# Side-chain substitutions in a minibinder against toxin RelE2

The target is toxin RelE2: MRLVVWTDQALSDLEDISLYIADFNPAAAARFFIRLKAAADSLAHFADRGRPALHGTRELTLVKPYLIRYAIMSDKVEVVTIRHSARRPER

We start from this minibinder: SLRELKQAFRRAWVAVIRFIVRGDEEGDWERTKAVADELIAEVEAVKRAAEEAGSDDLIHFAEVILGFLFSYRAKVEEKKREERRRQ

Predicted complex (target, then binder):
């Protein structure tokens, strides 16, 4: 079992997406946060759930249409970014 | 105004998100419990303002957030008990 930690970028992504949803439906924003946090937390026990992605990272797709980009390390899983699946990755 | 209420709610929601994510990472459960109590009071104030404004959607959202905070506070209390046993 590994600790799950979040980069500043990933936390900012979570905040930005949740606020975007809240502009249309505040209850949906809360449900999004619940689902995304739970999906990321599951990586503590199931780090291999996501599929391989760029630069040795992995992507978890449990909370459609959003992707959790993360890196597996010896002692932790690091959530790197969260992005919409229709959006192209930035360099 | 409704605009001002929505902005207060957005600030409170961001504070709750950051608190939960960073609180789980830090593991200072005594401090985390104190912050949880402060956030609960803040969200309850926002809920009261939503009630005065008659916004059923914001009242419901505040209740969902409070449920989160109550559940998280209970987890923090359990972590504090575990830490004391290890001492």
């Amino acid at each position: 079992m590994r600790l799950v930690v979040w980069t500043d970028q990933a936390l900012s992504d979570l905040e930005d997406i949740s606020l975007y949803i809240a502009d249309f439906n505040p209850a949906a924003a809360a449900r999004f946060f619940i689902r995304l946090k739970a999906a990321a937390d599951s990586l503590a026990h199931f780090a291999d759930r996501g599929r391989p992605a760029l630069h040795g990272t992995r992507e978890l797709t449990l909370v459609k249409p959003y992707l959790i980009r993360y890196a597996i390390m010896s002692d932790k899983v690091e959530v790197v970014t969260i992005r919409h699946s229709a959006r192209r990755p930035e360099r | 105004s409704l605009r001002e209420l929505k902005q207060a709610f957005r600030r409170a929601w961001v504070a709750v998100i950051r608190f939960i994510v960073r609180g789980d990472e830090e593991g200072d459960w005594e401090r985390t419990k104190a912050v949880a109590d402060e956030l609960i009071a803040e969200v309850e104030a926002v809920k009261r303002a939503a009630e005065e404004a008659g916004s059923d959607d914001l009242i419901h959202f505040a209740e969902v957030i409070l449920g989160f905070l109550f559940s998280y506070r209970a987890k923090v209390e359990e972590k504090k008990r575990e830490e004391r046993r290890r001492q």

All the structures and outcomes here come from computation, with nothing measured by experiment.

## 1. E25Y

We begin in the binder's first helix with E25Y, which leaves predicted affinity about the same. The glutamate rests against target V5 and hydrogen bonds to the backbone of target W6, while the tyrosine finds no lasting partner. Those contacts seem dispensable, then. The starting design remains our parent sequence, the best so far and the basis for the next step.

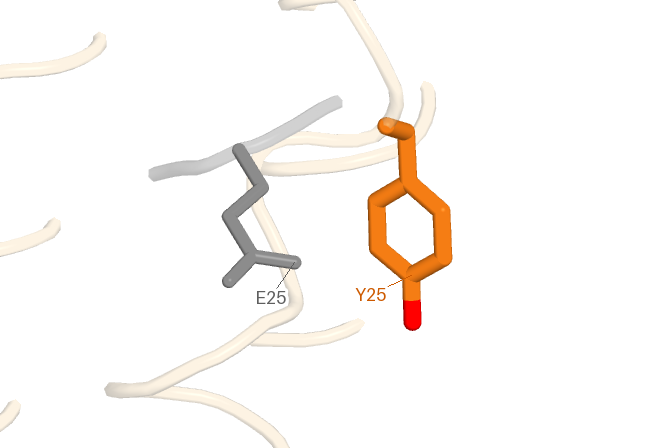
E25Y is shown with the old side chain gray and the new one orange; target residues, blue in close-ups, are too distant to appear here. These views use one predicted model apiece and draw its polar contacts as dashes; the text counts only contacts that most of the models share.

## 2. L58F

Over in helix 3, L58F is computed to be neutral. Neither leucine nor phenylalanine keeps steady contact with the target, so the larger side chain apparently has nothing to offer the interface. We keep the leucine.

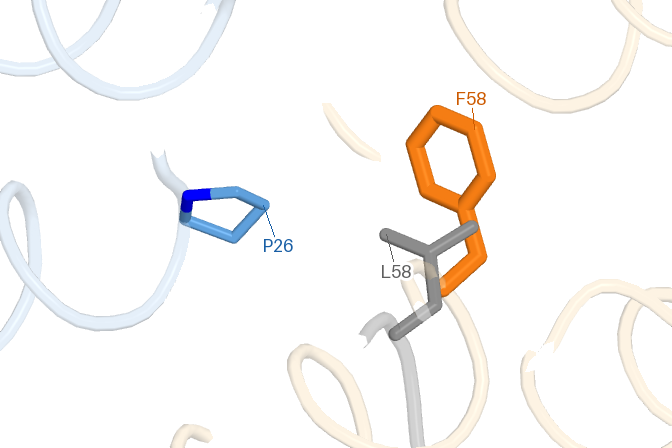
Binder substitution L58F is shown with target P26.

## 3. R10I and F68R

Now we pair R10I in helix 1 with F68R in helix 3, and the modelled interface deteriorates sharply. Isoleucine still touches target L19, but gives up the arginine's hydrogen bond to that backbone and its salt bridge to target D23. At binder position 68, arginine keeps target I34 and loses F33. A broken ion pair and a charge on a nonpolar patch could both be costly, and we cannot separate them here.

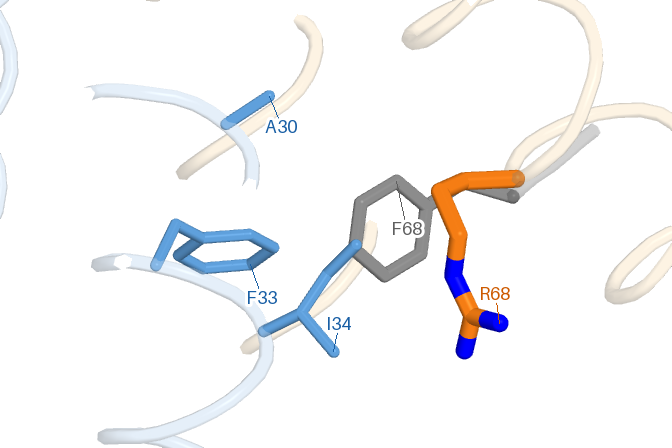
F68R is shown beside target A30, F33 and I34.

## 4. F61V

On its own, F61V in helix 3 is predicted to impair binding. The phenylalanine spans target P26 and A30, whereas valine reaches only P26. Farther off, the salt bridge from binder D24 to target K37 also disappears. A plausible reading is that a broad ring covers these small target side chains better than a short, branched residue can.

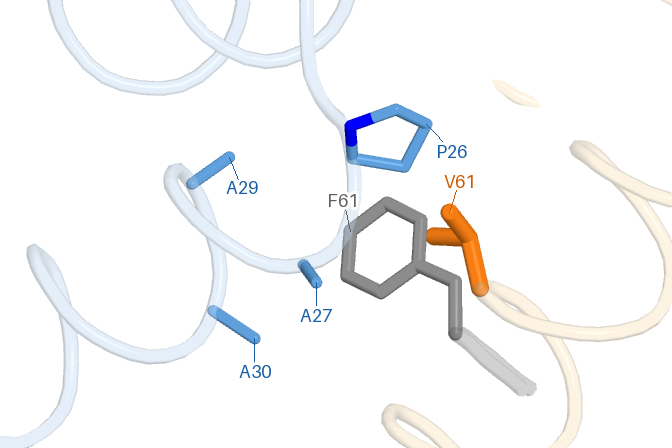
F61V is shown with target P26, A27, A29 and A30.

## 5. F61I and V64T

Two substitutions in helix 3, F61I and V64T, together underperform in silico. Both original residues lie against target A30, and neither replacement does: isoleucine holds only P26, and the more polar threonine just grazes I34. Binder F68 also slips off target F33. Thinner nonpolar coverage of this target helix is the likely cost.

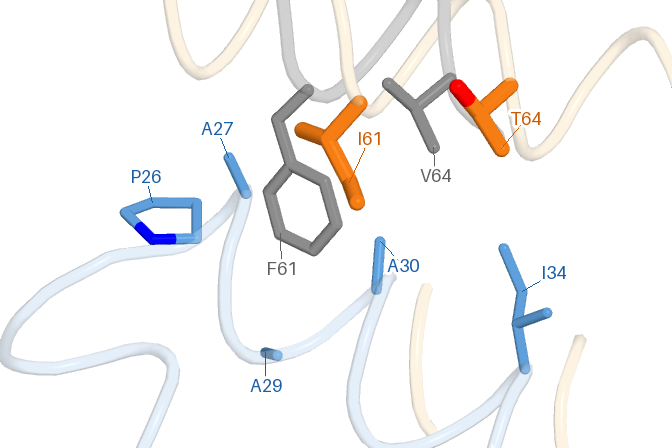
F61I and V64T appear with target P26, A27, A29, A30 and I34.

## 6. I17F and R22H

Back in helix 1, I17F with R22H is computed to be strongly unfavorable. In the parent sequence, I17 nestles among target L14, E15 and F33. Binder R22 hydrogen bonds to the backbone of target W6, pairs with D8 and leans on L11. The variant cannot be placed reliably on the target, so we have no new contacts to read and cannot assign the loss to either substitution.

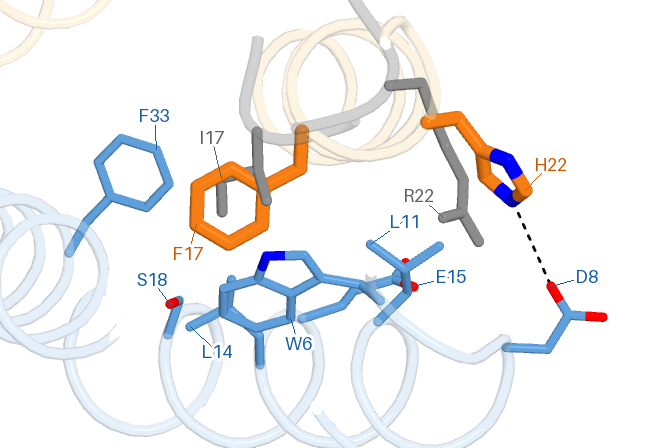
I17F and R22H are shown among target W6, D8, L11, L14, E15, S18 and F33.

## 7. K6R and F61I

Predicted affinity is lower when K6R in helix 1 accompanies F61I in helix 3. The arginine brushes target A22 and P26, where lysine has no stable contact. This time isoleucine retains both target P26 and A30, although binder E25 lets go of target V5 and W6. Losing A30 therefore cannot explain every setback at position 61, and the ring's shape may matter too.

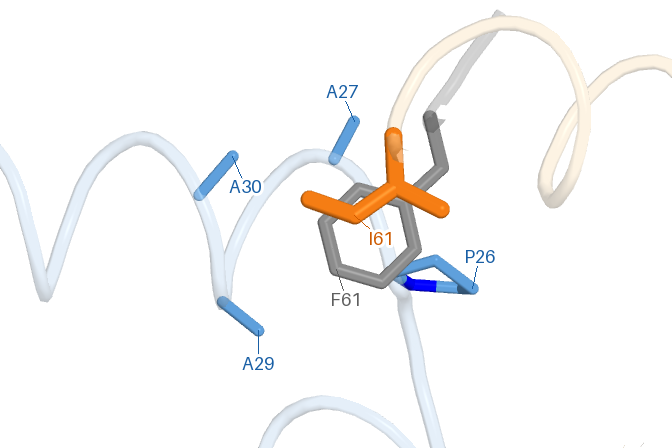
F61I is shown near target P26, A27, A29 and A30.

## 8. I17M and R18N

Next come two neighbors in helix 1, I17M and R18N, and the pair is predicted to impair binding. Methionine keeps the isoleucine's partners and adds target S18. Asparagine, however, offers only a hydrogen bond to target E15, where arginine forms a salt bridge and lies along L11 and E15. I suspect the lost charge pairing, but neither substitution is tested alone.

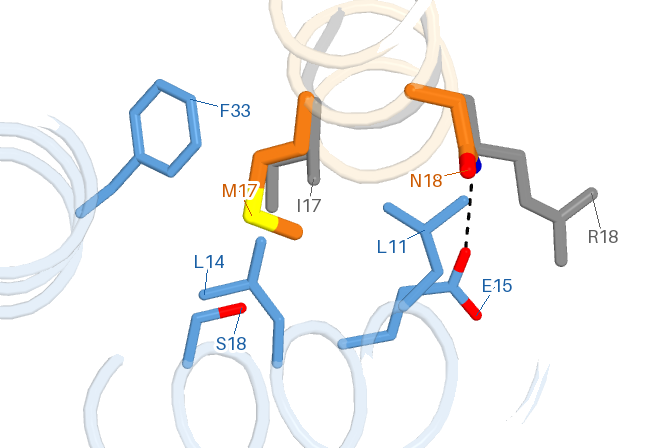
I17M and R18N appear with target L11, L14, E15, S18 and F33.

## 9. V21E

With the single substitution V21E in helix 1, predicted affinity is far lower. Valine sits against target W6, L11 and K37, and with glutamate there is no trustworthy bound arrangement to inspect. You might expect the lysine to welcome an acid, but burying a charge beside tryptophan and leucine probably costs more than that pairing could repay.

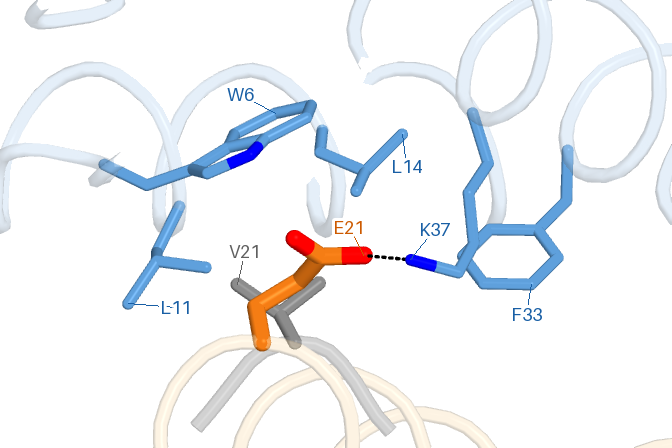
V21E is shown with target W6, L11, L14, F33 and K37.

## 10. R10M and F61I

Combining R10M in helix 1 with F61I in helix 3 is computed to be unfavorable. Methionine touches target L19 and D23 but cannot supply the arginine's hydrogen bond or salt bridge. Isoleucine still meets target P26 and A30, and binder K6 gains a hydrogen bond to the backbone of target D23. Since the other F61I variants also fall short, the methionine's share is unclear.

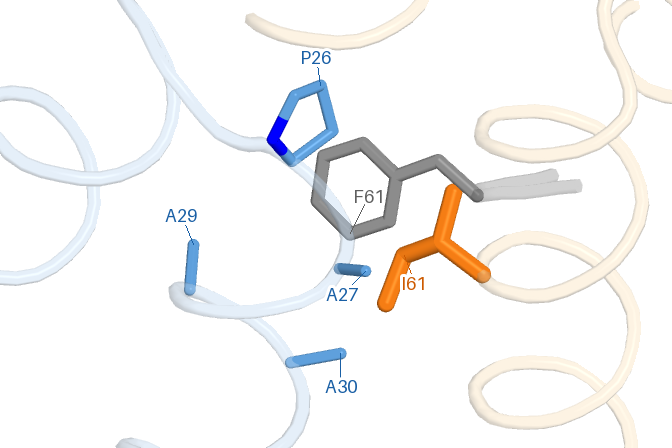
F61I appears alongside target P26, A27, A29 and A30.

## 11. W13L

W13L, in helix 1, outperforms the parent sequence in silico by a wide margin. Tryptophan hydrogen bonds to target S18 and presses on A30 and F33. Leucine gives up that bond and settles against S18, L19 and F33. Meanwhile binder F9 reaches target A22 and P26, and binder V16 reaches target F33, which suggests that the smaller side chain lets the helix seat more snugly. We carry W13L forward.

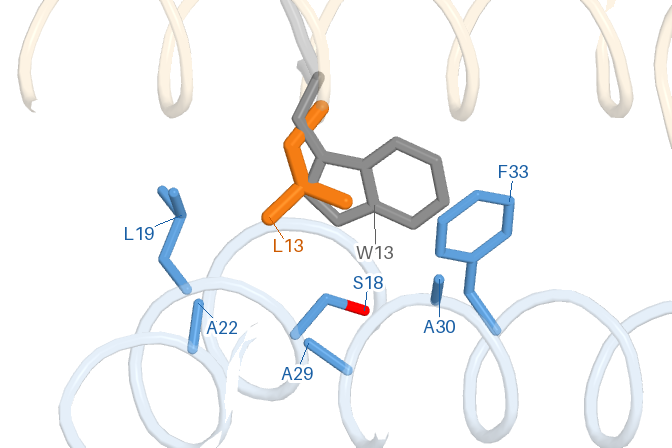
W13L is shown among target S18, L19, A22, A29, A30 and F33.

## 12. A12L and F68L

On this new parent sequence we make A12L in helix 1 and F68L in helix 3, and the modelled interface improves. Position 12 has no persistent target contact before or after. Binder F68 by now touches only target I34, while leucine fits against A30, F33 and I34. That points to position 68, though L12 could help indirectly through the binder's fold. Both substitutions join the parent sequence.

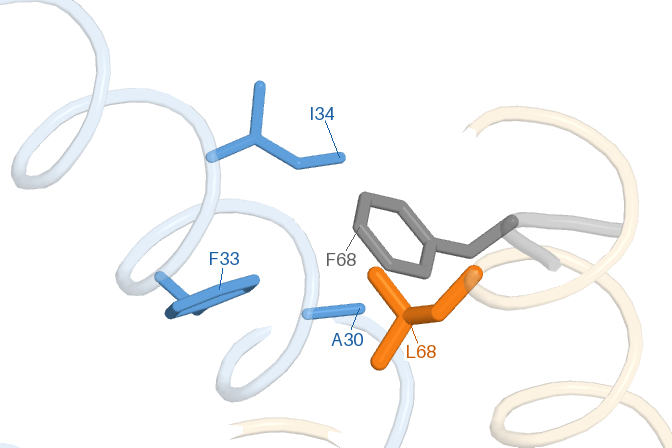
F68L is shown with target A30, F33 and I34, with the old binder overlaid on the new pose.

## 13. R10A and L68P

R10A in helix 1, together with L68P in helix 3, underperforms in silico. Alanine loses the salt bridge to target D23 and only skims L19. Proline keeps target I34 but drops A30 and F33, and lacking a backbone amide hydrogen, it may also distort the helix. Either substitution could account for the decline.

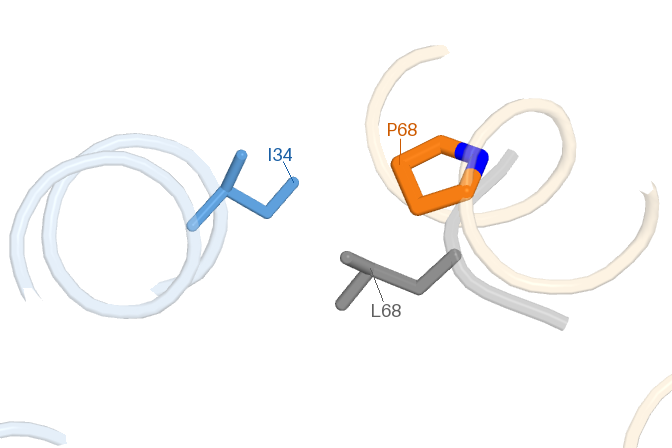
L68P is shown by target I34, with the old binder overlaid on the new pose.

## 14. I17F and R22L

We revisit helix 1 with I17F and R22L, and predicted affinity is essentially unchanged. Phenylalanine keeps target L14 and F33 and adds S18. Leucine surrenders the arginine's bonds to target W6 and D8 and scarcely reaches L11, so a gain may be offsetting a loss. Why the contrast with step 6? Perhaps W13L leaves room for the ring, but the residue at 22 differs as well. We keep neither substitution.

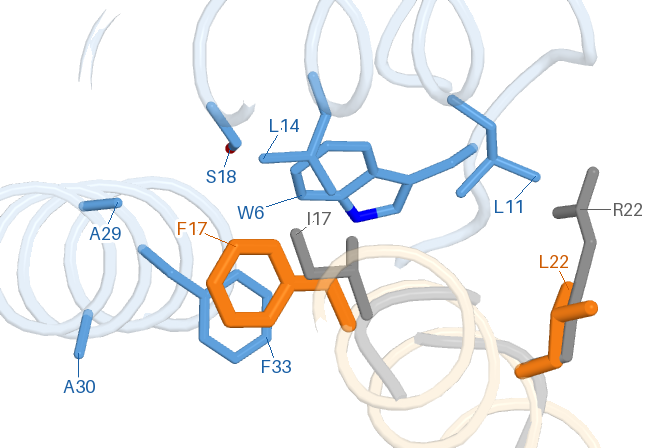
I17F and R22L appear with target W6, L11, L14, S18, A29, A30 and F33.

## 15. V14A and E25A

Trimming helix 1 with V14A and E25A makes little difference to predicted binding. Position 14 keeps target E15 and loses L19, while position 25 releases target V5 and W6, echoing step 1. Neighbors may compensate, as binder L13 picks up target L19 and binder I17 picks up target E15. The parent sequence stands.

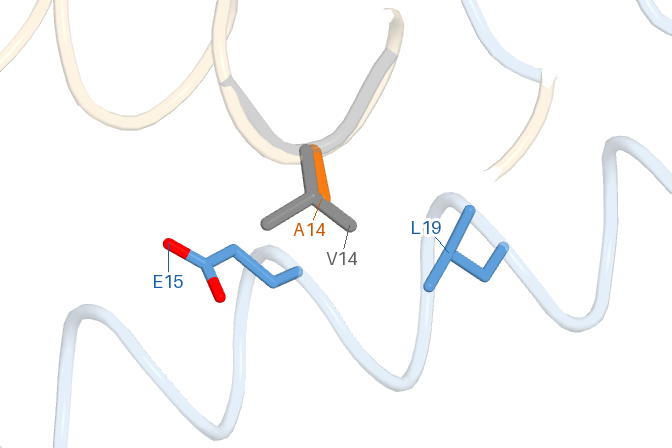
V14A is shown beside target E15 and L19.

## 16. V16T and F19L

V16T and F19L, both in helix 1, are together predicted to improve binding. Neither position holds a steady target contact in the parent sequence or the variant, and the only gain is binder I17 meeting target E15. The contacts do not really explain this result, though a subtle shift in helix packing is possible. We keep both.

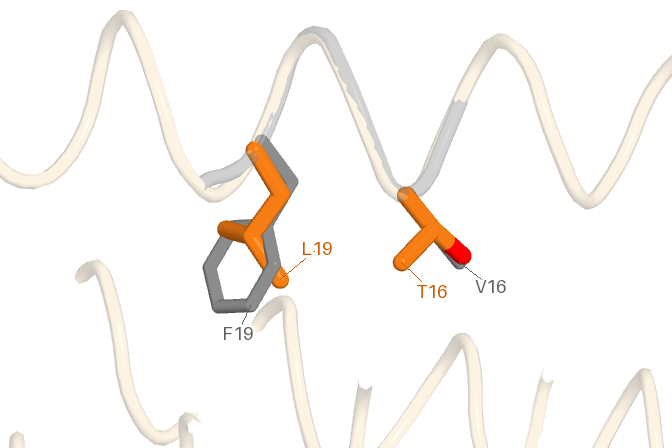
V16T and F19L are shown with no target residue near enough to draw.

## What the predictions favor

The best design carries A12L, W13L, V16T, F19L and F68L, and it far outperforms the start in silico, with a confidently modelled interface.

Here is its sequence: SLRELKQAFRRLLVATIRLIVRGDEEGDWERTKAVADELIAEVEAVKRAAEEAGSDDLIHFAEVILGLLFSYRAKVEEKKREERRRQ

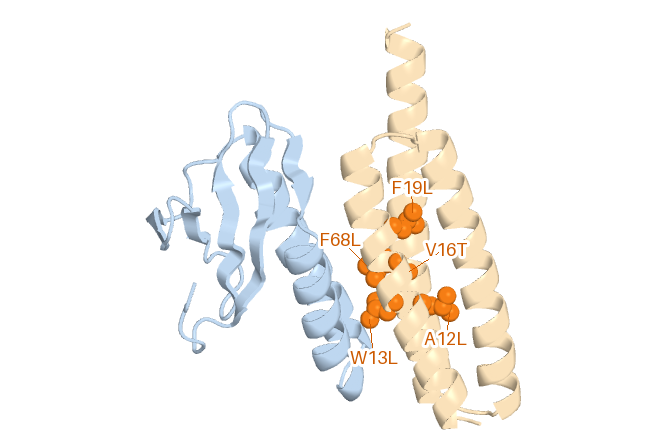
The final complex has the target in pale blue and the binder in pale orange, with orange spheres for side chains that differ from the start.

So what does RelE2 want from a binder? The predictions favor a nonpolar center, with binder I17, I20 and V21 covering the patch formed by target W6, L11, L14 and F33. At binder position 13 they strongly prefer leucine to tryptophan, perhaps for its smaller bulk, since L13 is not among the final design's steady contacts. On helix 3, they favor an aromatic ring at 61 near target P26, and the best design has valine at 64 and leucine at 68, the latter against target A30, F33 and I34.

Around that center, binder arginines 10, 18 and 22 pair with target D23, E15 and D8, respectively. They look worth keeping, although the evidence comes from paired substitutions and R22 is replaceable in one setting. Binder positions 14, 25 and 58 appear more forgiving.

The predictions argue most clearly against an acid at 21 and a smaller, branched side chain at 61. More tentatively, they discourage arginine or proline at 68, threonine at 64, and removing the positive charge at 10 or 18.